Recognition of an actinomycete pyridoxamine 5'-phosphate oxidase by a nanobody

The target is a pyridoxamine 5'-phosphate oxidase from Actinomycetes, or possibly one domain of it, and the binder is a 117-residue nanobody.

Target sequence: MSVKVDLDRLSGTLADFTFAYLVTVGDDFRAHTVAVSPVLSGGTFDVGPVGNGTRRNTSAHPDVTLVWPPHDPGGHSLIVDGRGRVDGDAVTVTPVGAVLHRPAPT

Starting nanobody: QVQLQESGGGLVEAGGSLRLSCLGSGLFSRFILMGWFRQAPGKEREFVASIGRLGDVTNYADSVKGRFTISRDNAKNTVYLQMSSLKPEDTAVYYCAGLDRLGNVVWGQGTQVTVSS

The predicted pose of the binder on its target:
């Protein structure tokens, strides 16, 4: 169950969310997931400092995903697909698309 | 359920060319990375090439750089591997793979490529 979110509405949508996971991938076809607190400014997320493995993955495979889990059980996750860029120890993510996704019932 | 189906394998002479196709069904767009692996008899499966979601970022194993090209057509839910200047050591079963954002990998059934000298 996914509802598209216009990128220009992303700031307002984020008000309902707190932290995110950054998902990156390697040549071994393994996903790496780290918790982050992205800050949206000027249409781009500053994800902040991340580990060497995440930076290596992002440099080689810049198609990354940010996932904000639902605040409350049964709520929506916010999923932002974007392009990552390594700058020093940090990553920035330029959004390409966003959806609100409802988790499967438990 | 997403399924991957390879085609285009066969017997080809050294120096020849072959184009592999990988057709995805279901939620093909959920893959954040797609690629090709190969496995020769008695060897471990090895990475060949990968392509990102948008099709503009590609990576290749050193052994195939300059000879193989990966591409994708998102409208047709298909990933291609154009193989040129084929060598007997390229003989293997070639597998298409897709990696989703949750870390799941979907593998195709494989297609045999045999390069004769």
């Amino acid at each position: 169950m996914s509802v598209k979110v216009d990128l220009d509405r992303l700031s307002g949508t984020l008000a309902d969310f707190t932290f995110a996971y950054l998902v990156t991938v390697g040549d071994d076809f393994r996903a790496h997931t780290v918790a982050v607190s992205p800050v949206l400014s000027g249409g781009t997320f500053d994800v902040g400092p991340v580990g060497n493995g995440t930076r290596r993955n992002t440099s080689a495979h810049p198609d990354v995903t940010l996932v904000w889990p639902p605040h409350d059980p049964g709520g929506h996750s916010l999923i932002v697909d974007g392009r990552g860029r390594v700058d020093g120890d940090a990553v920035t993510v330029t959004p390409v698309g966003a959806v609100l996704h409802r988790p499967a019932p438990t | 359920q997403v399924q991957l189906q390879e085609s285009g394998g066969g017997l080809v002479e050294a120096g020849g060319s072959l184009r592999l196709s990988c057709l995805g069904s279901g939620l093909f767009s959920r893959f954040i990375l797609m690629g090709w692996f190969r496995q020769a008899p008695g060897k471990e499966r090895e990475f060949v090439a990968s392509i990102g979601r948008l099709g503009d970022v590609t990576n290749y194993a050193d052994s195939v750089k300059g000879r193989f090209t990966i591409s994708r057509d998102n409208a047709k839910n298909t990933v291609y591997l154009q193989m040129s200047s084929l060598k007997p050591e390229d003989t293997a079963v070639y597998y298409c793979a897709g990696l989703d954002r949750l870390g799941n990998v979907v593998w195709g059934q494989g297609t045999q490529v045999t390069v004769s000298s």

The site consists mostly of β-strands. It offers nonpolar side chains, including Val23, Val25 and Phe29, alongside a polar region of Asp63, Thr65, Asp81 and Arg83 and a loop bearing His61 and Pro62. Numbering is sequential along each chain and follows no antibody scheme.

All structures and outcomes here are computed predictions, unverified by measurement. Each variant mutates the nanobody and is compared with the reference, the best design up to that point.

1. L54I and D56G alter CDR2, where Leu54 grazes the target's Asp63 and Arg83, and Asp56 forms a salt bridge with Arg83. The pair lowers predicted binding relative to the reference. The variant has no reliable pose. Glycine cannot supply the charge pairing, a plausible cost, although the isoleucine may also contribute.

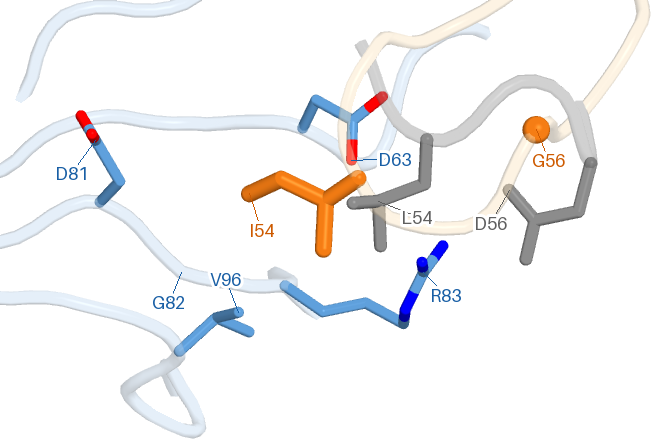
L54I and D56G near the target's Asp63 and Arg83, with old side chains gray, new ones orange and target residues blue. The close-ups each come from a single predicted structure, whose polar contacts are dashed; the text counts only contacts that most of the models share.

2. R53N and V57I also fall in CDR2. Arg53 lies against the target's Asp63 and Asp81, with a backbone hydrogen bond to Asp63, while Val57 rests on Pro62. Compared with the reference, this variant shows a large loss of predicted affinity. Its placement is uncertain. Short, neutral asparagine probably suits the acidic patch less well than arginine, but isoleucine could also crowd the proline.

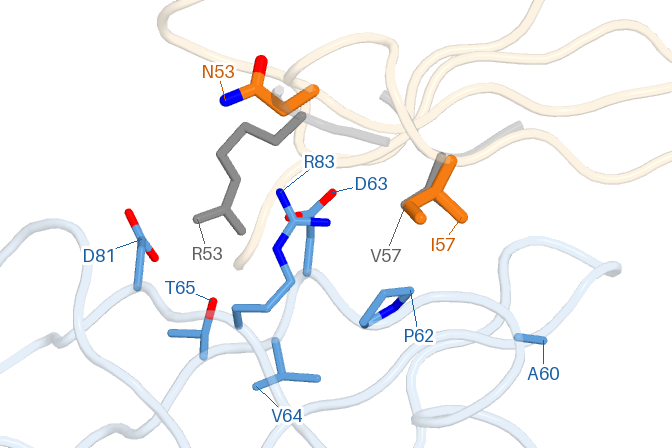
R53N and V57I with the target's Pro62, Asp63 and Asp81.

3. M34A shortens a CDR1 residue that only brushes the target's Phe29. If it is introduced, binding is expected to stay about the same. Alanine keeps the marginal contact, suggesting that the methionine side chain adds little to recognition. The reference keeps Met34.

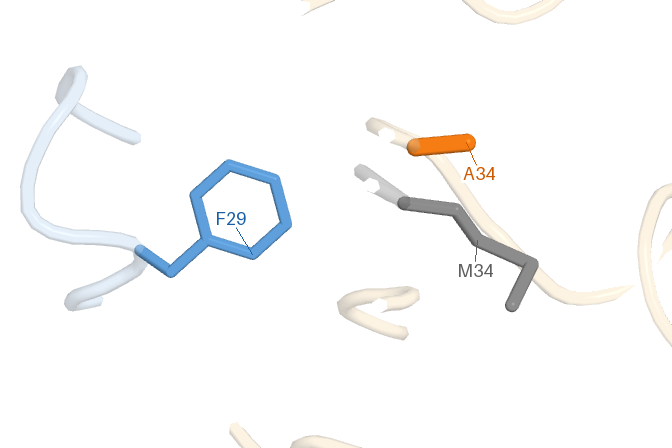
M34A beside the target's Phe29.

4. L99V and V105L change CDR3, where Leu99 packs against the target's Val25 and Phe29, and Val105 against Phe29. Together they raise predicted binding. Both new residues keep the same partners, so shifting nonpolar bulk from one position to the other may improve the fit around the aromatic ring. Neither can be credited separately, and both enter the reference.

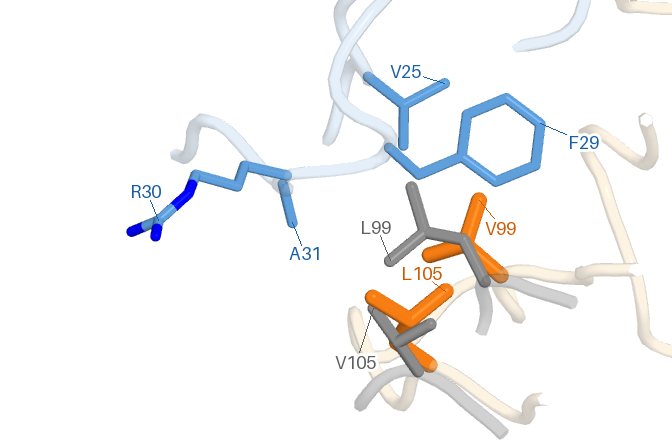
L99V and V105L with the target's Val25, Phe29 and Ala31.

5. G35N adds a side chain to a CDR1 glycine that lightly touches the target's Phe29. The nanobody carrying it shows a steep drop in modelled affinity. No dependable pose emerges. The glycine probably leaves room for the ring, room that asparagine would fill with a polar amide.

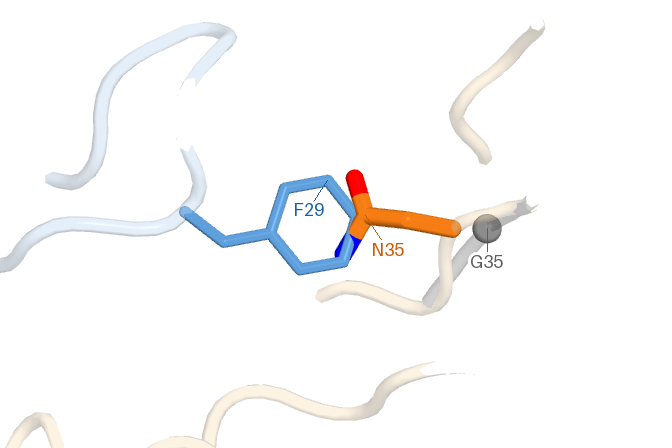
G35N, laid onto the earlier design's pose, beside the target's Phe29.

6. S50T adds a methyl group to a CDR2 serine that lies against the target's Phe29. With this mutation, predicted binding stays roughly level. Threonine also reaches the target's His61, the nanobody's Phe47 meets Asp27, and its Asp56 no longer sits close to the like-charged Asp63. These changes bring no evident net benefit, and Ser50 stays.

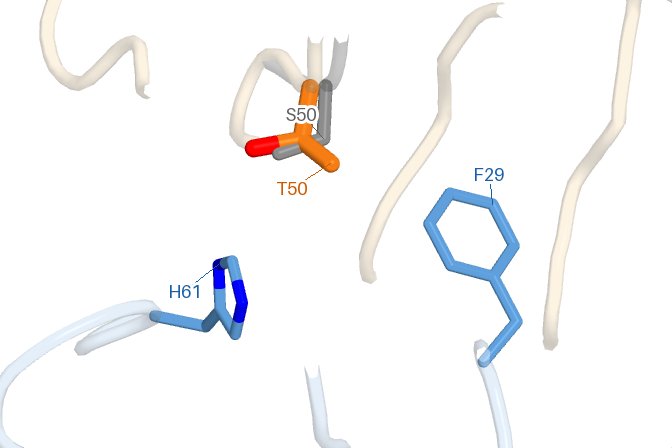
S50T with the target's Phe29 and His61.

7. V99W places the largest aromatic side chain where the nanobody's Val99 contacts the target's Val25 and Phe29. It sharply reduces predicted binding. The complex cannot be modelled with confidence. Tryptophan is likely too big for a space that accommodates valine or leucine.

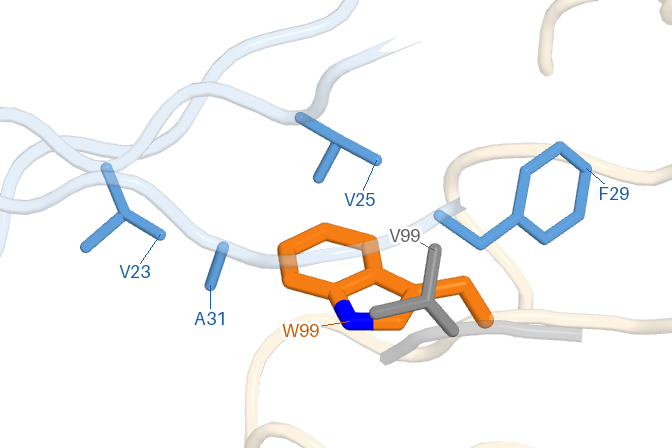
V99W among the target's Val23, Val25, Phe29 and Ala31.

8. D56Q and R101S remove charged side chains. Asp56 pairs with the target's Arg83 while lying near Asp63; Arg101, in CDR3, pairs with Asp81 and lies across Thr65 and Ile79. Against the reference, the variant loses much of its predicted affinity. Gln56 has no persistent contact, and Ser101 merely skims the target's Val23 and Val67. The lost salt bridges probably outweigh any relief of repulsion, though their separate costs are unknown.

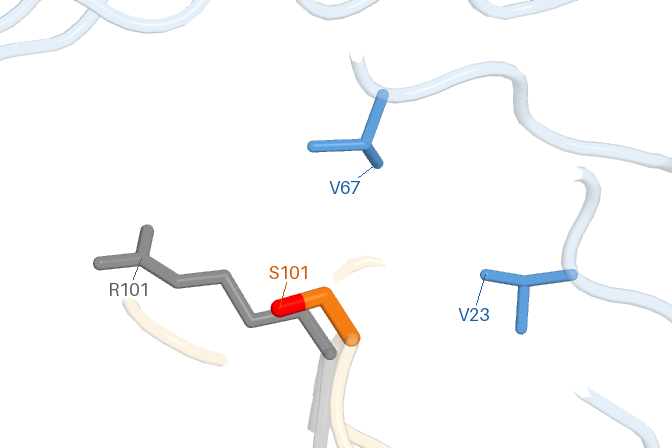
R101S near the target's Val23 and Val67, with the old binder laid onto the new pose.

9. F28I replaces a CDR1 residue that has no steady contact with the target. Once it is introduced, binding is predicted to improve. Isoleucine makes no steady contact either, but the nanobody's Arg101 gains a backbone hydrogen bond to Thr65, and its Asp56 no longer crowds Asp63. The effect appears indirect, perhaps through the shape of CDR1. Ile28 joins the reference.

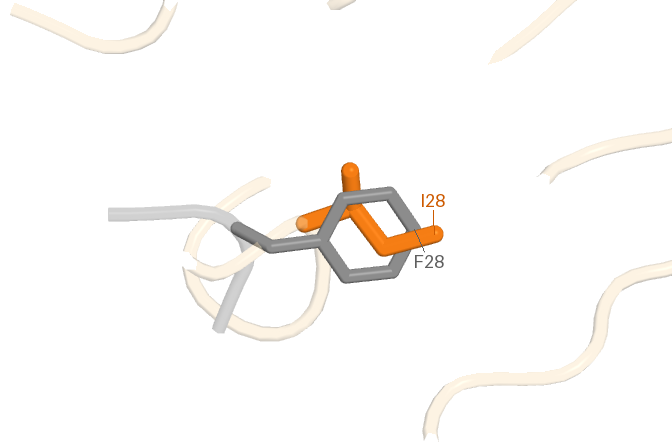
F28I, with no target residue close enough to be drawn.

10. R53L and V99I come together. Arg53 contacts the target's Asp63 and now forms a salt bridge with Asp81, while the nanobody's Val99 sits on Val25 and Phe29. The mutations lower predicted binding. Both replacements keep their packing partners, Leu53 retains the backbone hydrogen bond, and Leu54 gains contacts with the target's Asp63 and Val96. However, the salt bridge and the Arg101 bond to Thr65 disappear, which may cost more than the new contacts return.

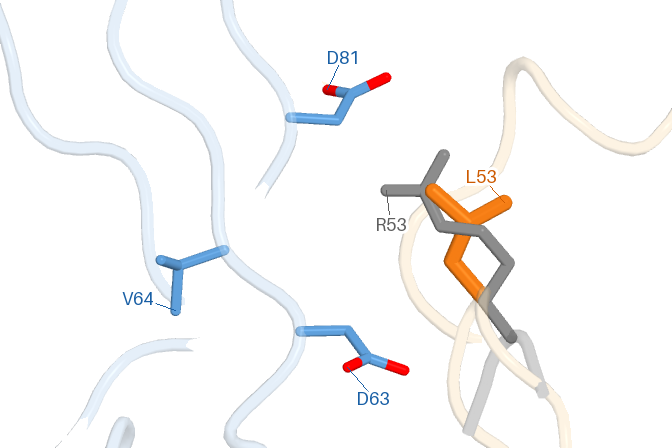
R53L with the target's Asp63, Val64 and Asp81.

11. S50T returns, now in the reference containing Ile28, with Ser50 still against the target's Phe29. This variant shows a loss of predicted affinity. Threonine again reaches His61, but the nanobody's Arg101 loses its bond to Thr65 and its Asp56 approaches Asp63. The mutation seems to undo the arrangement that accompanied F28I, which would explain why it was neutral before.

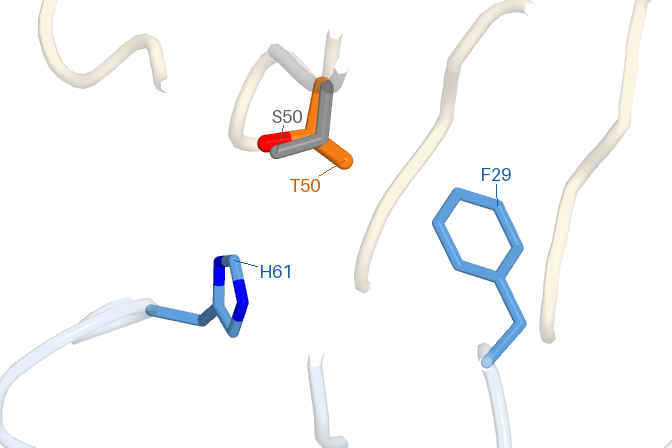
S50T beside the target's Phe29 and His61.

12. L102I and L105F alter CDR3, where Leu102 grazes the target's Val23 and Val67, and Leu105 rests on Phe29. With both in place, binding is expected to weaken greatly. Ile102 loses steady contact, while Phe105 stays on Phe29. The nanobody's Leu54 gains a backbone hydrogen bond to Asp63, but the Arg101 bond to Thr65 goes and Asp56 nears Asp63. Either the larger ring or the altered branching may shift the nanobody's seating.

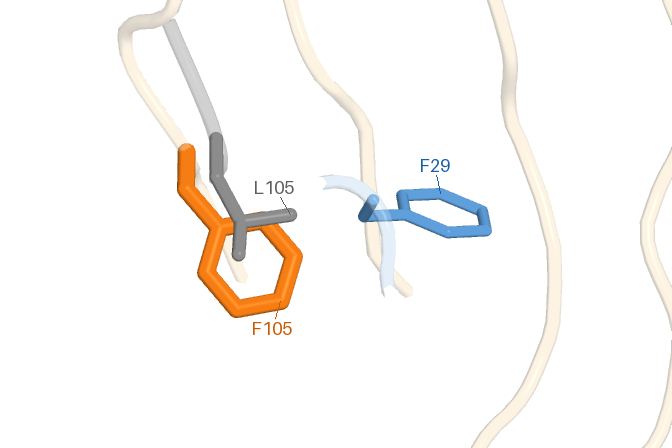
L105F against the target's Phe29.

13. G35L and L102V replace residues with only slight contacts, Gly35 with the target's Phe29 and Leu102 with Val23 and Val67. Predicted binding falls far below that of the reference. No convincing pose is found. Since asparagine at position 35 also fares badly, crowding of Phe29 is a likelier explanation than polarity alone, although L102V may share responsibility.

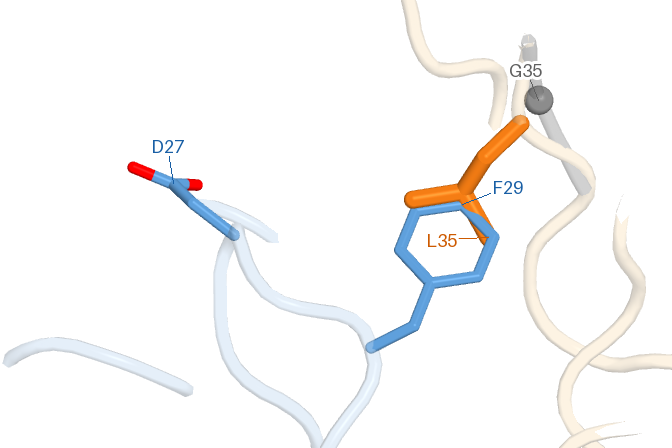
G35L, laid onto the earlier design's pose, near the target's Asp27 and Phe29.

14. D56L and V99L replace the nanobody's salt-bridge partner for Arg83 and its valine against the target's Val25 and Phe29. The variant carrying them has much lower predicted affinity. Its pose is unresolved. Leu99 is accommodated in the starting design, which points toward the lost charge, but it has not been tested alone alongside Leu105.

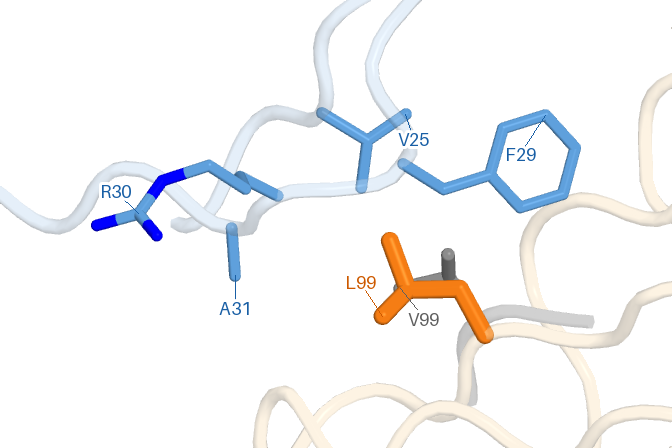
V99L with the target's Val25, Phe29 and Ala31.

15. G52Y and D56W put aromatic rings into CDR2, where Gly52 just touches the target's Asp63 and Asp56 pairs with Arg83. If they are introduced, predicted binding weakens severely. The variant lacks a trustworthy pose. Tryptophan forfeits the salt bridge, and either ring could obstruct the approach to the target.

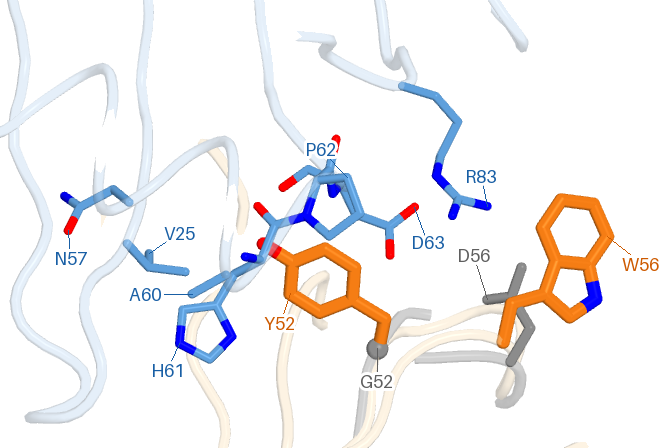
G52Y and D56W, laid onto the earlier design's pose, near the target's Pro62, Asp63 and Arg83.

16. I32T and V57A trim nonpolar side chains: Ile32 in CDR1 lies against the target's Val25 and Asp63, and Val57 against Pro62. The pair reduces predicted binding. Ala57 still meets the proline, but Thr32 leaves Val25 and only brushes Asp63 and Thr65. The nanobody's Arg53 also loses its packing on Asp63 and Asp81, and Asp56 nears Asp63. Thinner nonpolar coverage may therefore unsettle the neighboring polar contacts.

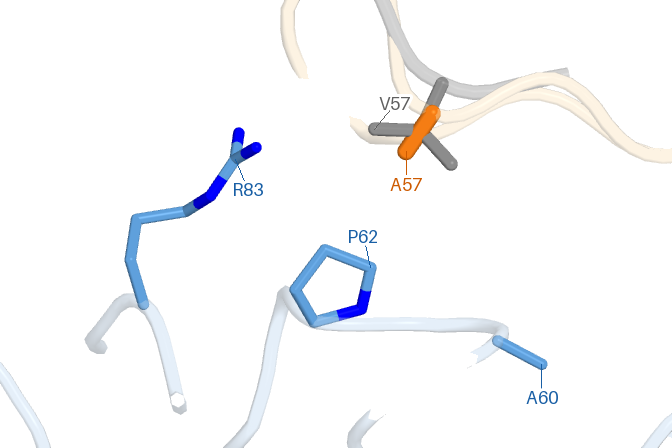
V57A with the target's Ala60, Pro62 and Arg83.

17. R30D reverses the charge of a CDR1 residue without steady target contact, and G52S enlarges the glycine that grazes the target's Asp63. Compared with the reference, the variant gains predicted affinity. Asp30 remains out of steady contact and Ser52 still only grazes Asp63, but the nanobody's Arg53 moves its salt bridge from Asp81 to Asp63, and its Phe47 settles on Phe29. A subtle reseating may be responsible, with neither mutation isolated. Both are kept.

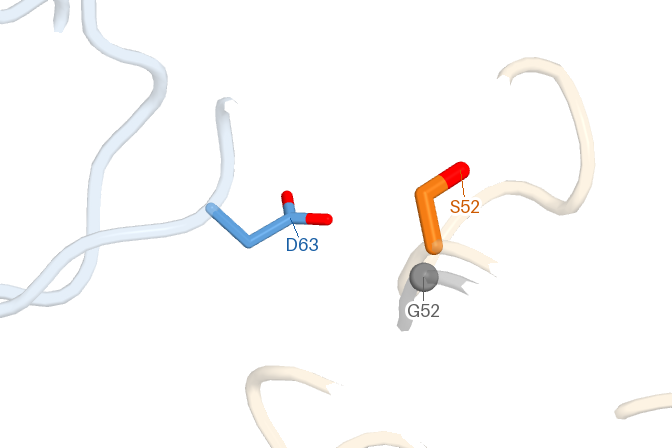
G52S beside the target's Asp63.

Variant 17 is the best design overall. It carries F28I, R30D, G52S, L99V and V105L, has a confidently modelled interface, and is predicted to bind far better than the starting nanobody.

Final nanobody: QVQLQESGGGLVEAGGSLRLSCLGSGLISDFILMGWFRQAPGKEREFVASISRLGDVTNYADSVKGRFTISRDNAKNTVYLQMSSLKPEDTAVYYCAGVDRLGNLVWGQGTQVTVSS

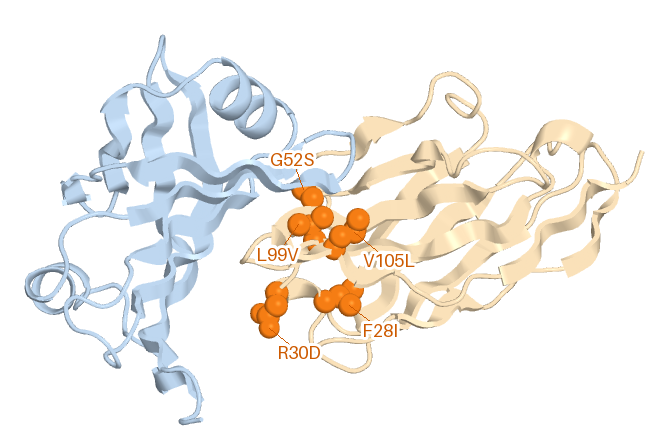
The final complex, with the target pale blue, the nanobody pale orange and side chains that differ from the start as orange spheres.

The predictions favor a close-fitting nonpolar enclosure for the target's Phe29, formed by the nanobody's Leu33, Phe37, Phe47, Ala97, Val99 and Leu105 together with Ser50. They favor glycine at position 35 and medium-sized aliphatic residues at 99 and 105, with Ile32 helping to cover the target's Val25 and Val57 resting on Pro62.

Beside this enclosure, they favor complementary charges: the nanobody's Arg53 with Asp63, Asp56 with Arg83, and Arg101 with Asp81, supported by backbone hydrogen bonds to Asp63 and Thr65. Every variant that removes one of these charged residues is predicted to bind less well, though each also carries another mutation. Positions with little direct contact merit attention too, as Ile28 and the pairing of Asp30 with Ser52 suggest. The changes to avoid, on these predictions, are added bulk at position 35, tryptophan at 99 and loss of the paired charges, with more tentative warnings against large rings at 52, 56 and 105 and β-branched residues at 50 and 102.